Changes to a nanobody designed against an AtuA-related protein

The target is a bacterial AtuA-related protein, with this sequence: MPKVMLKDVCHARSGDKGDTVNLGLLCYDPADYDWVKQHVTAEAVLKHFAPLAKGPARRFELPNLSAFNFLIEHALDGGVTKALMIDGHGKGYSACLLEMMIDCDVAPKGLASRGHPGQPTGEAA

The starting nanobody, numbered sequentially rather than by an antibody scheme, was: QVKLEESGGGSVQTGGSLRLTCAASGRTDSILVMGWFRQAPGKEREFVSGILLMFGITGYADSVKGRFTISRDNAKNTVDLQMNSLKPEDTAIYYCAAQPPEESSAFTEEGGYWGQGTQVTVSS

This is the structural model for those sequences.
């Protein structure tokens, strides 16, 4: 079974409000949107951050942007940004999310051709 | 609830420019994404552009890429669509749309909050 690291498929950004973390996940290649939708569920994301985040986690689908927005509630006491130096990862939520390893039956099509989608090619600004 | 008000529509000749503004009011601190859809006579409503408000990540329909630019002002709760190099095919009613977290799991032509629309007419 192929193993795929999420950073090879998507770009991510993170922010927080209180103890809720907001994650934006953007496909490099729009052709991989459905692959990401299938594998990167709110449940998978919450599990990836356990036990650091207690949830619930919600996923919002942005098909027209080839992207997803996740809200993770109760993500550490006082928010992950405030606790980054002590959480054992030393990284922001987006960097941590992108380390997710996905066991899949079929690798995403955009990974085989390895390119960035026209619009979402890197940092938002 | 969230209320969306569009402005800036009007008539322009081919090659001209227009700038649309959408102002959000009400419970605006929960809005995740805002954007624009359009509907030409006899056609289905279609996506034009969208922006993830926290991150500034943008997306565009292929038909408008390179001609339209979406931008945000989070302090004013507005989103602008700068439309350059307009073509007769861009003639439509343009609707502002927003997705707060409690309304829908997907940002599409079927869900979220909508403005009343503003007419854009591009003549030859």
């Amino acid at each position: 079974m192929p193993k795929v690291m999420l950073k090879d498929v998507c770009h991510a950004r993170s922010g927080d409000k209180g103890d809720t973390v907001n994650l934006g996940l953007l496909c490099y290649d729009p052709a991989d949107y459905d692959w990401v939708k299938q594998h990167v569920t709110a449940e998978a994301v919450l599990k990836h951050f356990a036990p650091l985040a207690k949830g619930p986690a919600r996923r919002f689908e942005l098909p027209n942007l080839s992207a997803f927005n996740f809200l993770i509630e109760h993500a550490l006491d006082g928010g992950v940004t405030k606790a980054l130096m002590i959480d054992g990862h030393g990284k922001g939520y987006s960097a941590c999310l992108l380390e997710m390893m996905i066991d899949c039956d079929v690798a995403p099509k955009g990974l085989a051709s390895r390119g960035h989608p026209g619009q979402p090619t890197g940092e938002a600004a | 609830q969230v209320k969306l008000e569009e402005s800036g529509g009007g008539s322009v000749q081919t090659g001209g420019s227009l700038r649309l503004t959408c102002a959000a009011s009400g419970r605006t601190d929960s809005i995740l994404v805002m954007g624009w859809f359009r509907q030409a006579p006899g056609k289905e409503r279609e996506f034009v552009s969208g922006i993830l408000l926290m991150f500034g990540i943008t997306g565009y329909a292929d038909s408008v890429k390179g001609r339209f630019t979406i931008s945000r002002d989070n302090a004013k709760n507005t989103v602008d669509l700068q439309m350059n190099s307009l073509k007769p095919e861009d003639t439509a009613i343009y609707y502002c749309a927003a997705q707060p977290p409690e309304e829908s799991s997907a940002f599409t032509e079927e869900g979220g909050y909508w403005g009343q629309g503003t007419q854009v007419t591009v003549s030859s």

Every structure here, and every gain, loss or lack of change in binding, is a computed estimate rather than a measurement.

1. The first candidate combined Gly50Ile and Met54Arg in CDR2 with Pro101Ser in CDR3, and was predicted to weaken binding sharply. Gly50 had only grazed target Leu65, Met54 had lain against target Gly15 and Asn22, and Pro101 had packed on target Leu71 while its backbone hydrogen-bonded to Arg58. No reliable pose emerged, so the new contacts were unknown and the starting sequence remained the working design.

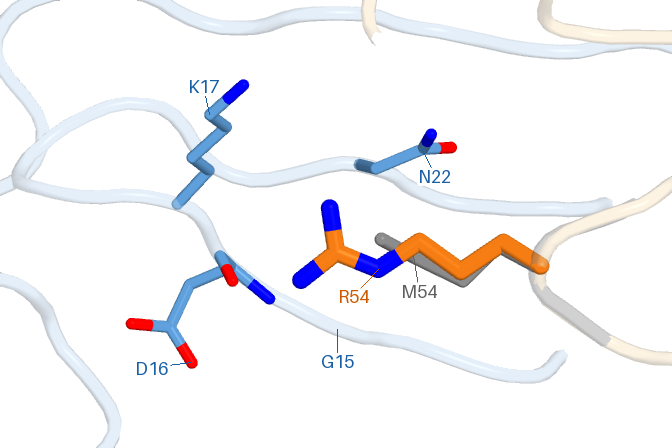
Met54Arg laid onto the earlier pose near target Gly15, Lys17 and Asn22, with the old side chain gray, the new one orange and target residues blue. Each close-up shows one of several predicted models, with close polar atoms joined by dashes; only those that persist from model to model count as bonds in the text.

2. With Leu52Phe in CDR2 and Gln99Thr and Glu102Asn in CDR3, the nanobody was expected to be a much weaker binder. Leu52 had rested on target Leu62 and Asn69, Gln99 on target Phe60, and Glu102 had just reached target Arg58. The candidate could not be placed with confidence. A rigid ring may have fitted poorly where leucine sat, although the other changes could also have been responsible.

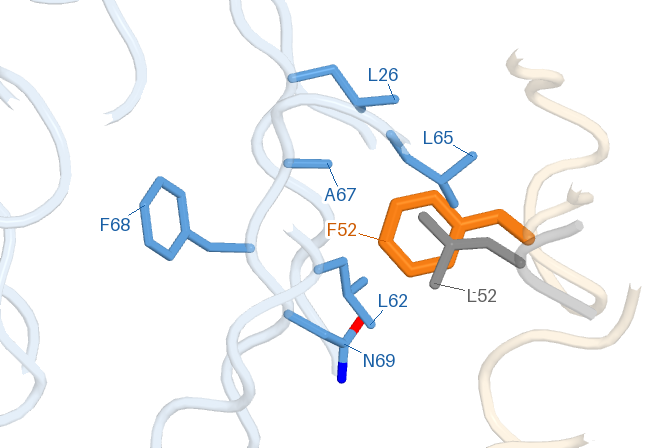
Leu52Phe with target Leu62, Leu65 and Asn69.

3. The neighbouring CDR2 changes Phe55Val, Gly56Asn and Ile57Thr brought a large predicted loss of binding. Phe55 had spread across target Arg13, Ser14, Asn22, Leu23 and Gly24, and the shorter valine no longer reached Leu23 or Gly24. Thr57 still met target Leu26, and the backbones of Val55 and Asn56 gained hydrogen bonds to Arg13. Those bonds apparently did not repay the lost packing. Binder Met54 also left target Gly15, and binder Phe107 lost its backbone bond with target Glu61.

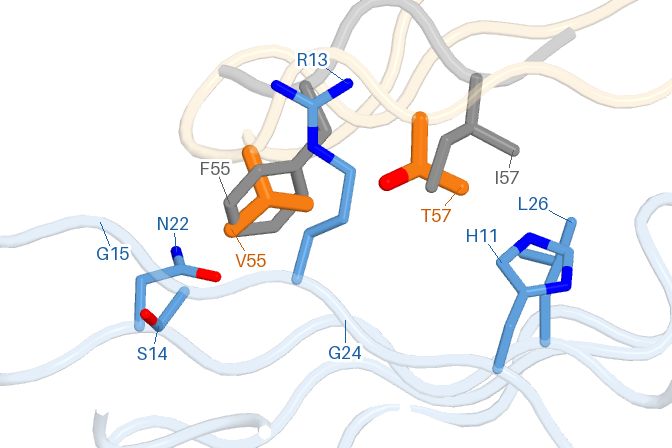
Phe55Val and Ile57Thr with target Arg13, Asn22, Gly24 and Leu26.

4. Gly50Trp in CDR2, paired with Gln99His in CDR3, was predicted to weaken binding severely. Both put rings close to the target, one at the slight contact with its Leu65 and the other where glutamine had met its Phe60. Crowding was plausible, but there was no dependable pose in which to check it.

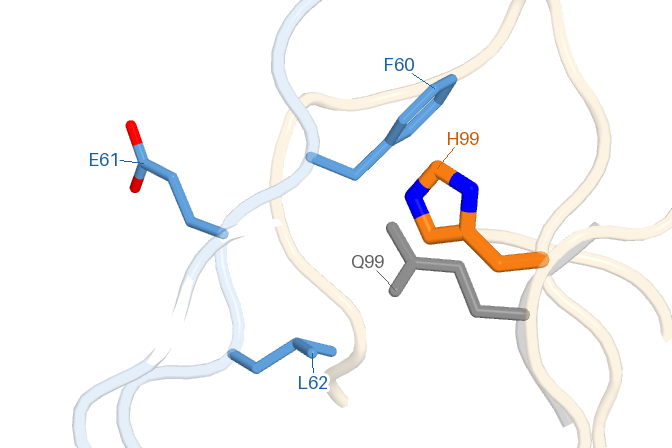
Gln99His with target Phe60, Glu61 and Leu62.

5. The candidate carrying Leu52Tyr in CDR2 and Thr108Gly in CDR3 was expected to bind far more weakly. Glycine removed the side chain that had packed on target Pro63, and tyrosine replaced the leucine against target Leu62 and Asn69. As with phenylalanine at 52, no convincing complex formed, hinting that this spot suited an aliphatic side chain better than a ring.

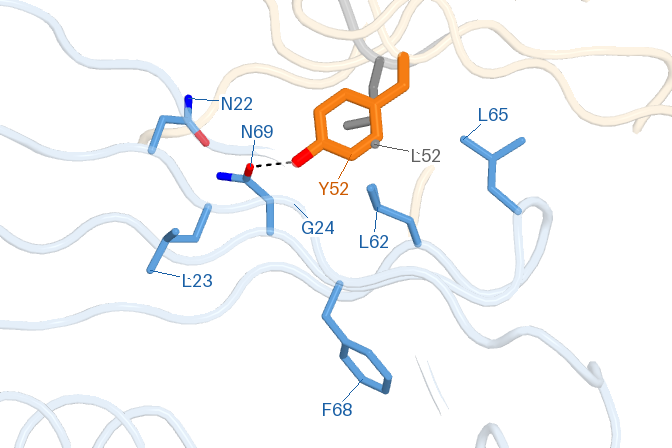
Leu52Tyr with target Leu62, Leu65 and Asn69.

6. Making Gly50Asp in CDR2 and Phe107Met in CDR3 greatly weakened predicted binding. Phe107 had packed on target Leu62 and shared a backbone hydrogen bond with Glu61, while aspartate brought a charge near target Leu65. The pose was unresolved. Hydrophobic, aromatic and acidic replacements for Gly50 had now all accompanied large losses, suggesting little room for a side chain, though none was tested alone.

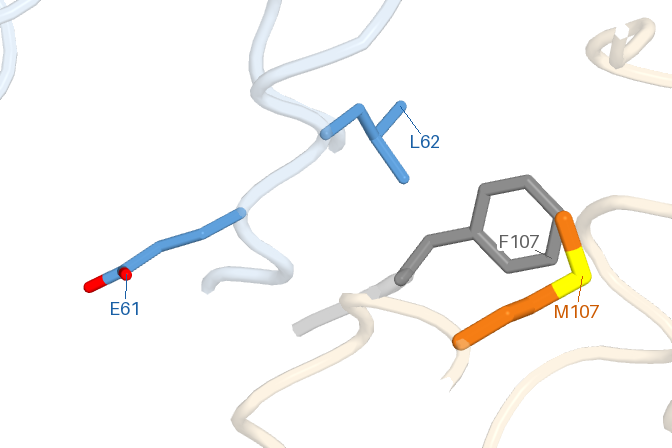
Phe107Met with target Glu61 and Leu62.

7. Phe55Gly in CDR2, with Pro101Met and Phe107His in CDR3, was predicted to give a far weaker binder. It removed the ring covering the target strands around Ser14 and Leu23, and altered the residues that had met target Leu71 and Leu62. No trustworthy pose remained, and the loss could not be divided among the changes.

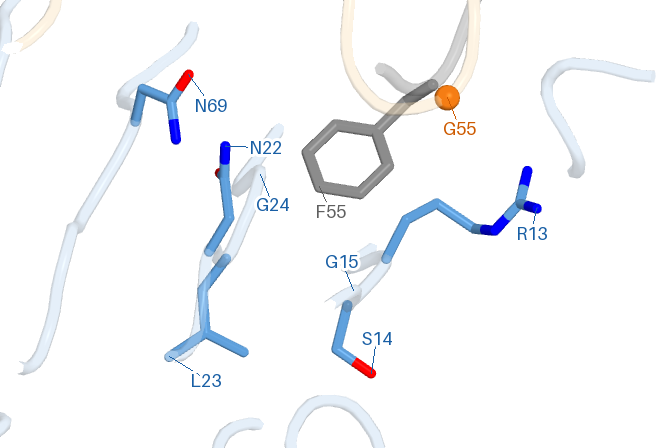
Phe55Gly laid onto the earlier pose near target Arg13, Ser14, Asn22 and Leu23.

8. Pro101Ile and Ala106Thr, both in CDR3, were predicted to strengthen binding. Isoleucine kept proline's contact with target Leu71 and added Phe60, though the backbone bond to Arg58 was not seen in this model. Thr106 packed on target Pro63, whereas alanine had only brushed Glu61. Elsewhere in the binder, Phe55 gained a backbone bond to target Arg13, while Leu32 left Leu71 and Thr108 left Pro63. Better cover of the hydrophobic strand face may have helped, but neither change was isolated. This became the working design.

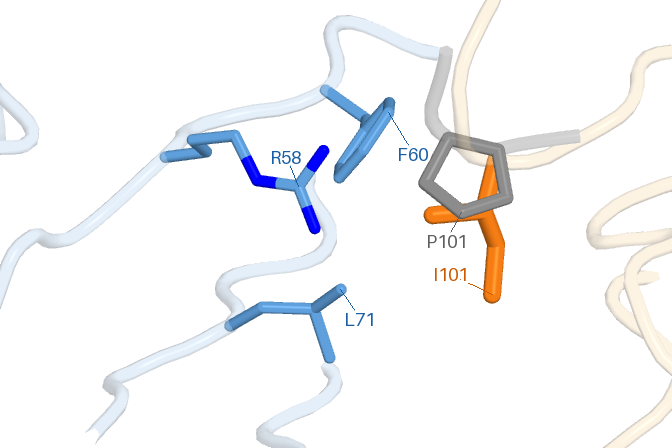
Pro101Ile with target Arg58, Phe60 and Leu71.

9. Adding Gly56Asp and Thr58Ile in CDR2 and Gln99Leu in CDR3 gave a candidate expected to be a stronger binder. Position 56 made no lasting contact before or after, and position 58 still only skimmed target Leu65. Gln99 had by now lost steady contact, and leucine just touched target Phe60 and Leu62. The contacts did not explain the gain. All three changes were carried forward.

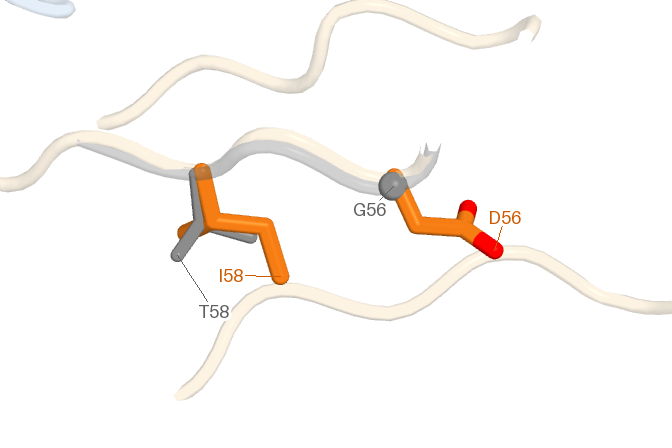
Thr58Ile and Gly56Asp, with no target residue near enough to draw.

10. The CDR3 pair Ser105Glu and Gly111Thr was predicted to strengthen binding. Glu105 kept serine's backbone hydrogen bond with target Glu61, and added a salt bridge to target Arg58 and packing on Phe60. Glutamate is long enough to lie along a ring and still present its charge to an arginine, which made it the likelier contributor. Position 111 stayed clear of the target, and binder Met54 slipped off target Gly15. Both changes joined the working design.

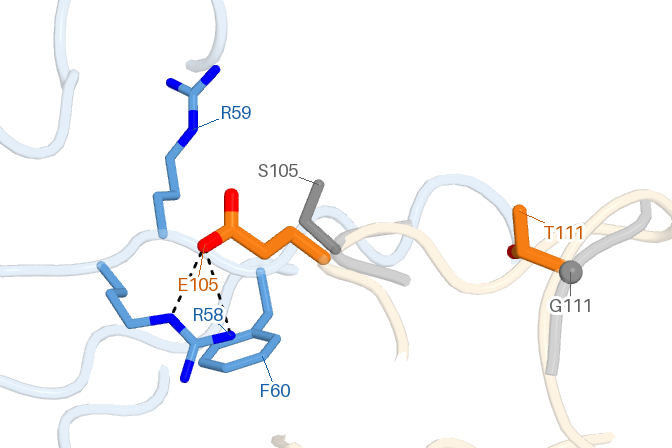
Ser105Glu and Gly111Thr with target Arg58, Arg59 and Phe60.

11. A candidate with Phe55Trp in CDR2 and Ile101Tyr in CDR3 was expected to be a weaker binder. Tryptophan covered the same target residues as phenylalanine, trading the backbone bond to Arg13 for a hydrogen bond to Asn69. Tyr101 kept the contacts isoleucine now made with target Arg58, Phe60 and Leu71, and added a hydrogen bond to Asn22. Binder Thr108, which had returned to target Pro63, lost it again. The larger rings may have shifted the fit, and the changes were dropped.

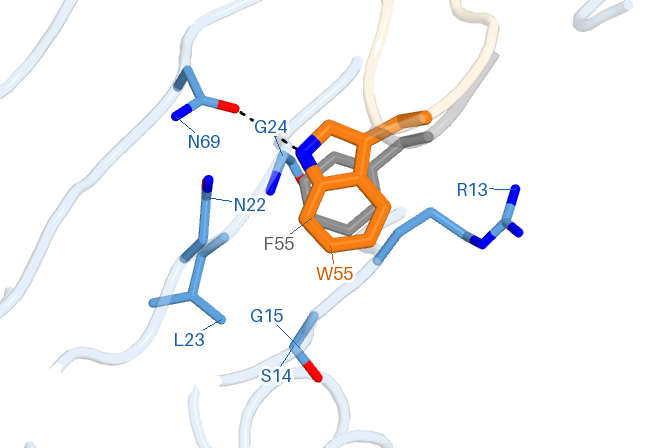
Phe55Trp with target Arg13, Asn22, Gly24 and Asn69.

12. Predicted binding fell steeply with Phe55Asn in CDR2 and Leu99Lys and Ile101Thr in CDR3. Asn55 hydrogen-bonded to target Asn22 and Asn69 but packed only on Arg13. Thr101 held target Leu71 while losing Phe60 and the bond to Arg58, and Lys99 merely grazed Phe60. Binder Ile57 gained target Arg13 and Gly24, but the Glu105 salt bridge and Thr108 packing disappeared. Polar groups seemed a poor substitute for hydrophobic cover.

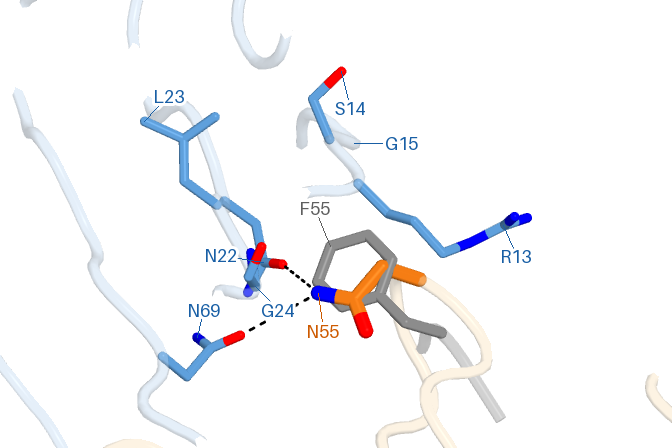
Phe55Asn with target Arg13, Asn22 and Asn69.

13. Asp29Leu in CDR1 and Ile57Pro in CDR2 were predicted to weaken binding greatly. Asp29 had already lost its original salt bridge with target Lys17, which leucine only brushed. Proline gave up the packing of Ile57 on target Leu26 and may also have distorted the loop, making it the likelier cause. Binder Met54 regained target Gly15, evidently without compensating.

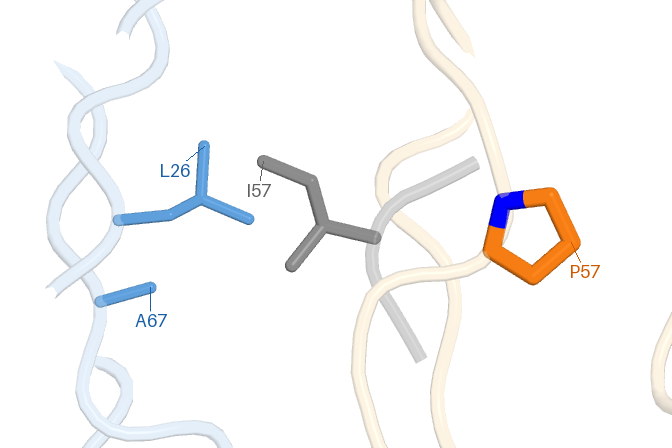
Ile57Pro with target Leu26 and Ala67.

14. Ile101Ala and Thr111Ser, both in CDR3, left predicted binding about the same. Alanine kept the backbone bond to target Arg58 and the contact with Phe60, but lost Leu71. Position 111 remained out of contact. Binder Leu99 settled onto Phe60, perhaps making up the difference, while binder Leu32 left target Asn69. Bulk at 101 therefore seemed dispensable in this setting. The working design was retained.

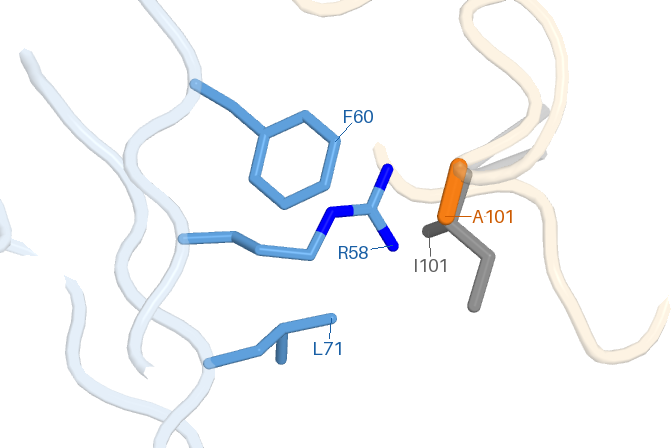
Ile101Ala with target Arg58, Phe60 and Leu71.

15. Combining Leu32Tyr in CDR1 with Phe55Trp in CDR2 gave what was expected to be a much weaker binder. Tyr32 kept target Phe60 but lost Asn69, while Trp55 preserved the contacts of phenylalanine and again bonded to Asn69. Binder Thr106 gained target Glu61, but Ile101 left Leu71 and Thr108 left Pro63. The added bulk may have displaced CDR3. In neither candidate did tryptophan's extra hydrogen bond come with a gain.

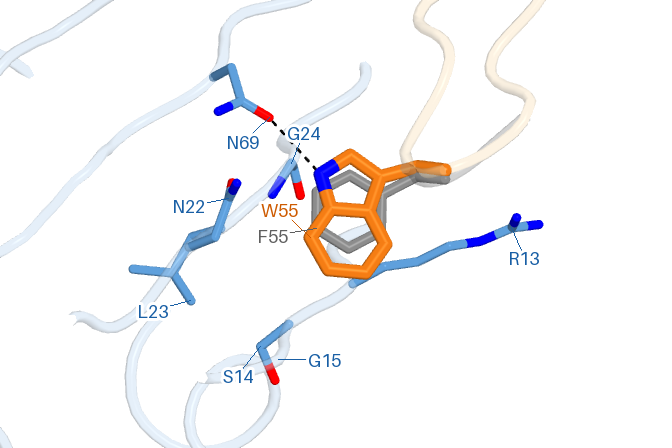
Phe55Trp with target Arg13, Ser14, Asn22 and Asn69.

16. Val33Arg in CDR1 and Phe55Ile in CDR2 were predicted to reduce binding drastically. A long, charged residue replaced the valine on target Leu62, and a branched one replaced the flat ring over target Ser14 and Gly24. Either could have spoiled the fit, but the pose was too uncertain to tell.

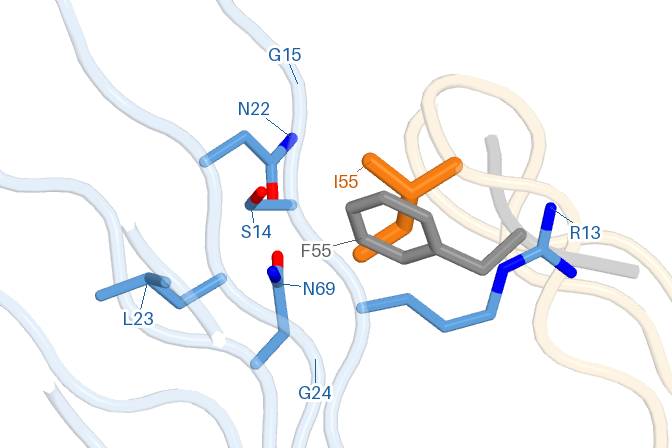
Phe55Ile with target Ser14, Asn22 and Gly24.

17. With Leu32Arg and Val33Ile in CDR1 and Thr106Ser in CDR3, the candidate was expected to be a far weaker binder. Arg32 kept target Phe60 but lost Asn69, and Ile33 stayed on target Leu62. Ser106 hydrogen-bonded to the backbone of target Glu61, which threonine had only skimmed. Binder Met54 and Ile57 gained target Gly15 and Gly24, respectively. However, CDR3 lost the Ile101 contact with Phe60, the Glu105 salt bridge and the Phe107 backbone bond, and this loosening probably outweighed the gains.

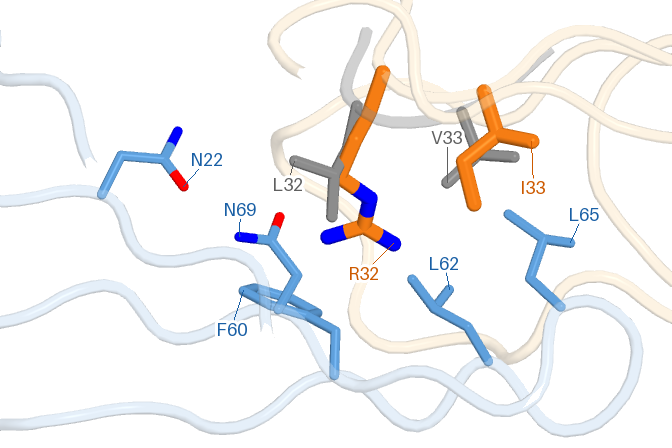
Leu32Arg and Val33Ile with target Phe60, Leu62 and Asn69.

The best design was candidate 10, carrying Gly56Asp, Thr58Ile, Gln99Leu, Pro101Ile, Ser105Glu, Ala106Thr and Gly111Thr. It had a confidently modelled interface and was predicted to bind far more strongly than the starting nanobody.

Its sequence was: QVKLEESGGGSVQTGGSLRLTCAASGRTDSILVMGWFRQAPGKEREFVSGILLMFDIIGYADSVKGRFTISRDNAKNTVDLQMNSLKPEDTAIYYCAALPIEESETFTEETGYWGQGTQVTVSS

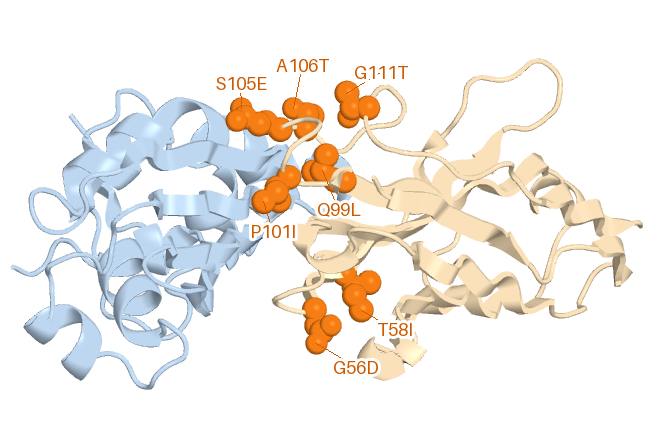
The final complex, with the target pale blue, the nanobody pale orange and the changed side chains as orange spheres.

Since changes always came in groups, preferences at single positions remain inferences. The predictions favored hydrophobic cover of the target's strands: binder Phe55 over Arg13, Ser14 and Asn22 to Gly24, Met54 on Asn22, and Ile57 on Leu26. Binder Leu32, Val33, Leu52 and Ile101 covered the patch formed by target Phe60, Leu62, Asn69 and Leu71, although alanine was tolerated at 101. Framework Phe47 and CDR3 Thr108 rested on the target's helical turn from Pro63 to Leu65.

Along the target strand from Arg58 to Glu61, the predictions favored backbone hydrogen bonds from binder positions 101, 105 and 107, with glutamate at 105 to pair with Arg58. They went against candidates that replaced Phe55 or Gly50, or put rings at 32 or 52, arginine at 32 or 33, or proline at 57. They also disfavored gaining hydrogen bonds at the expense of existing packing.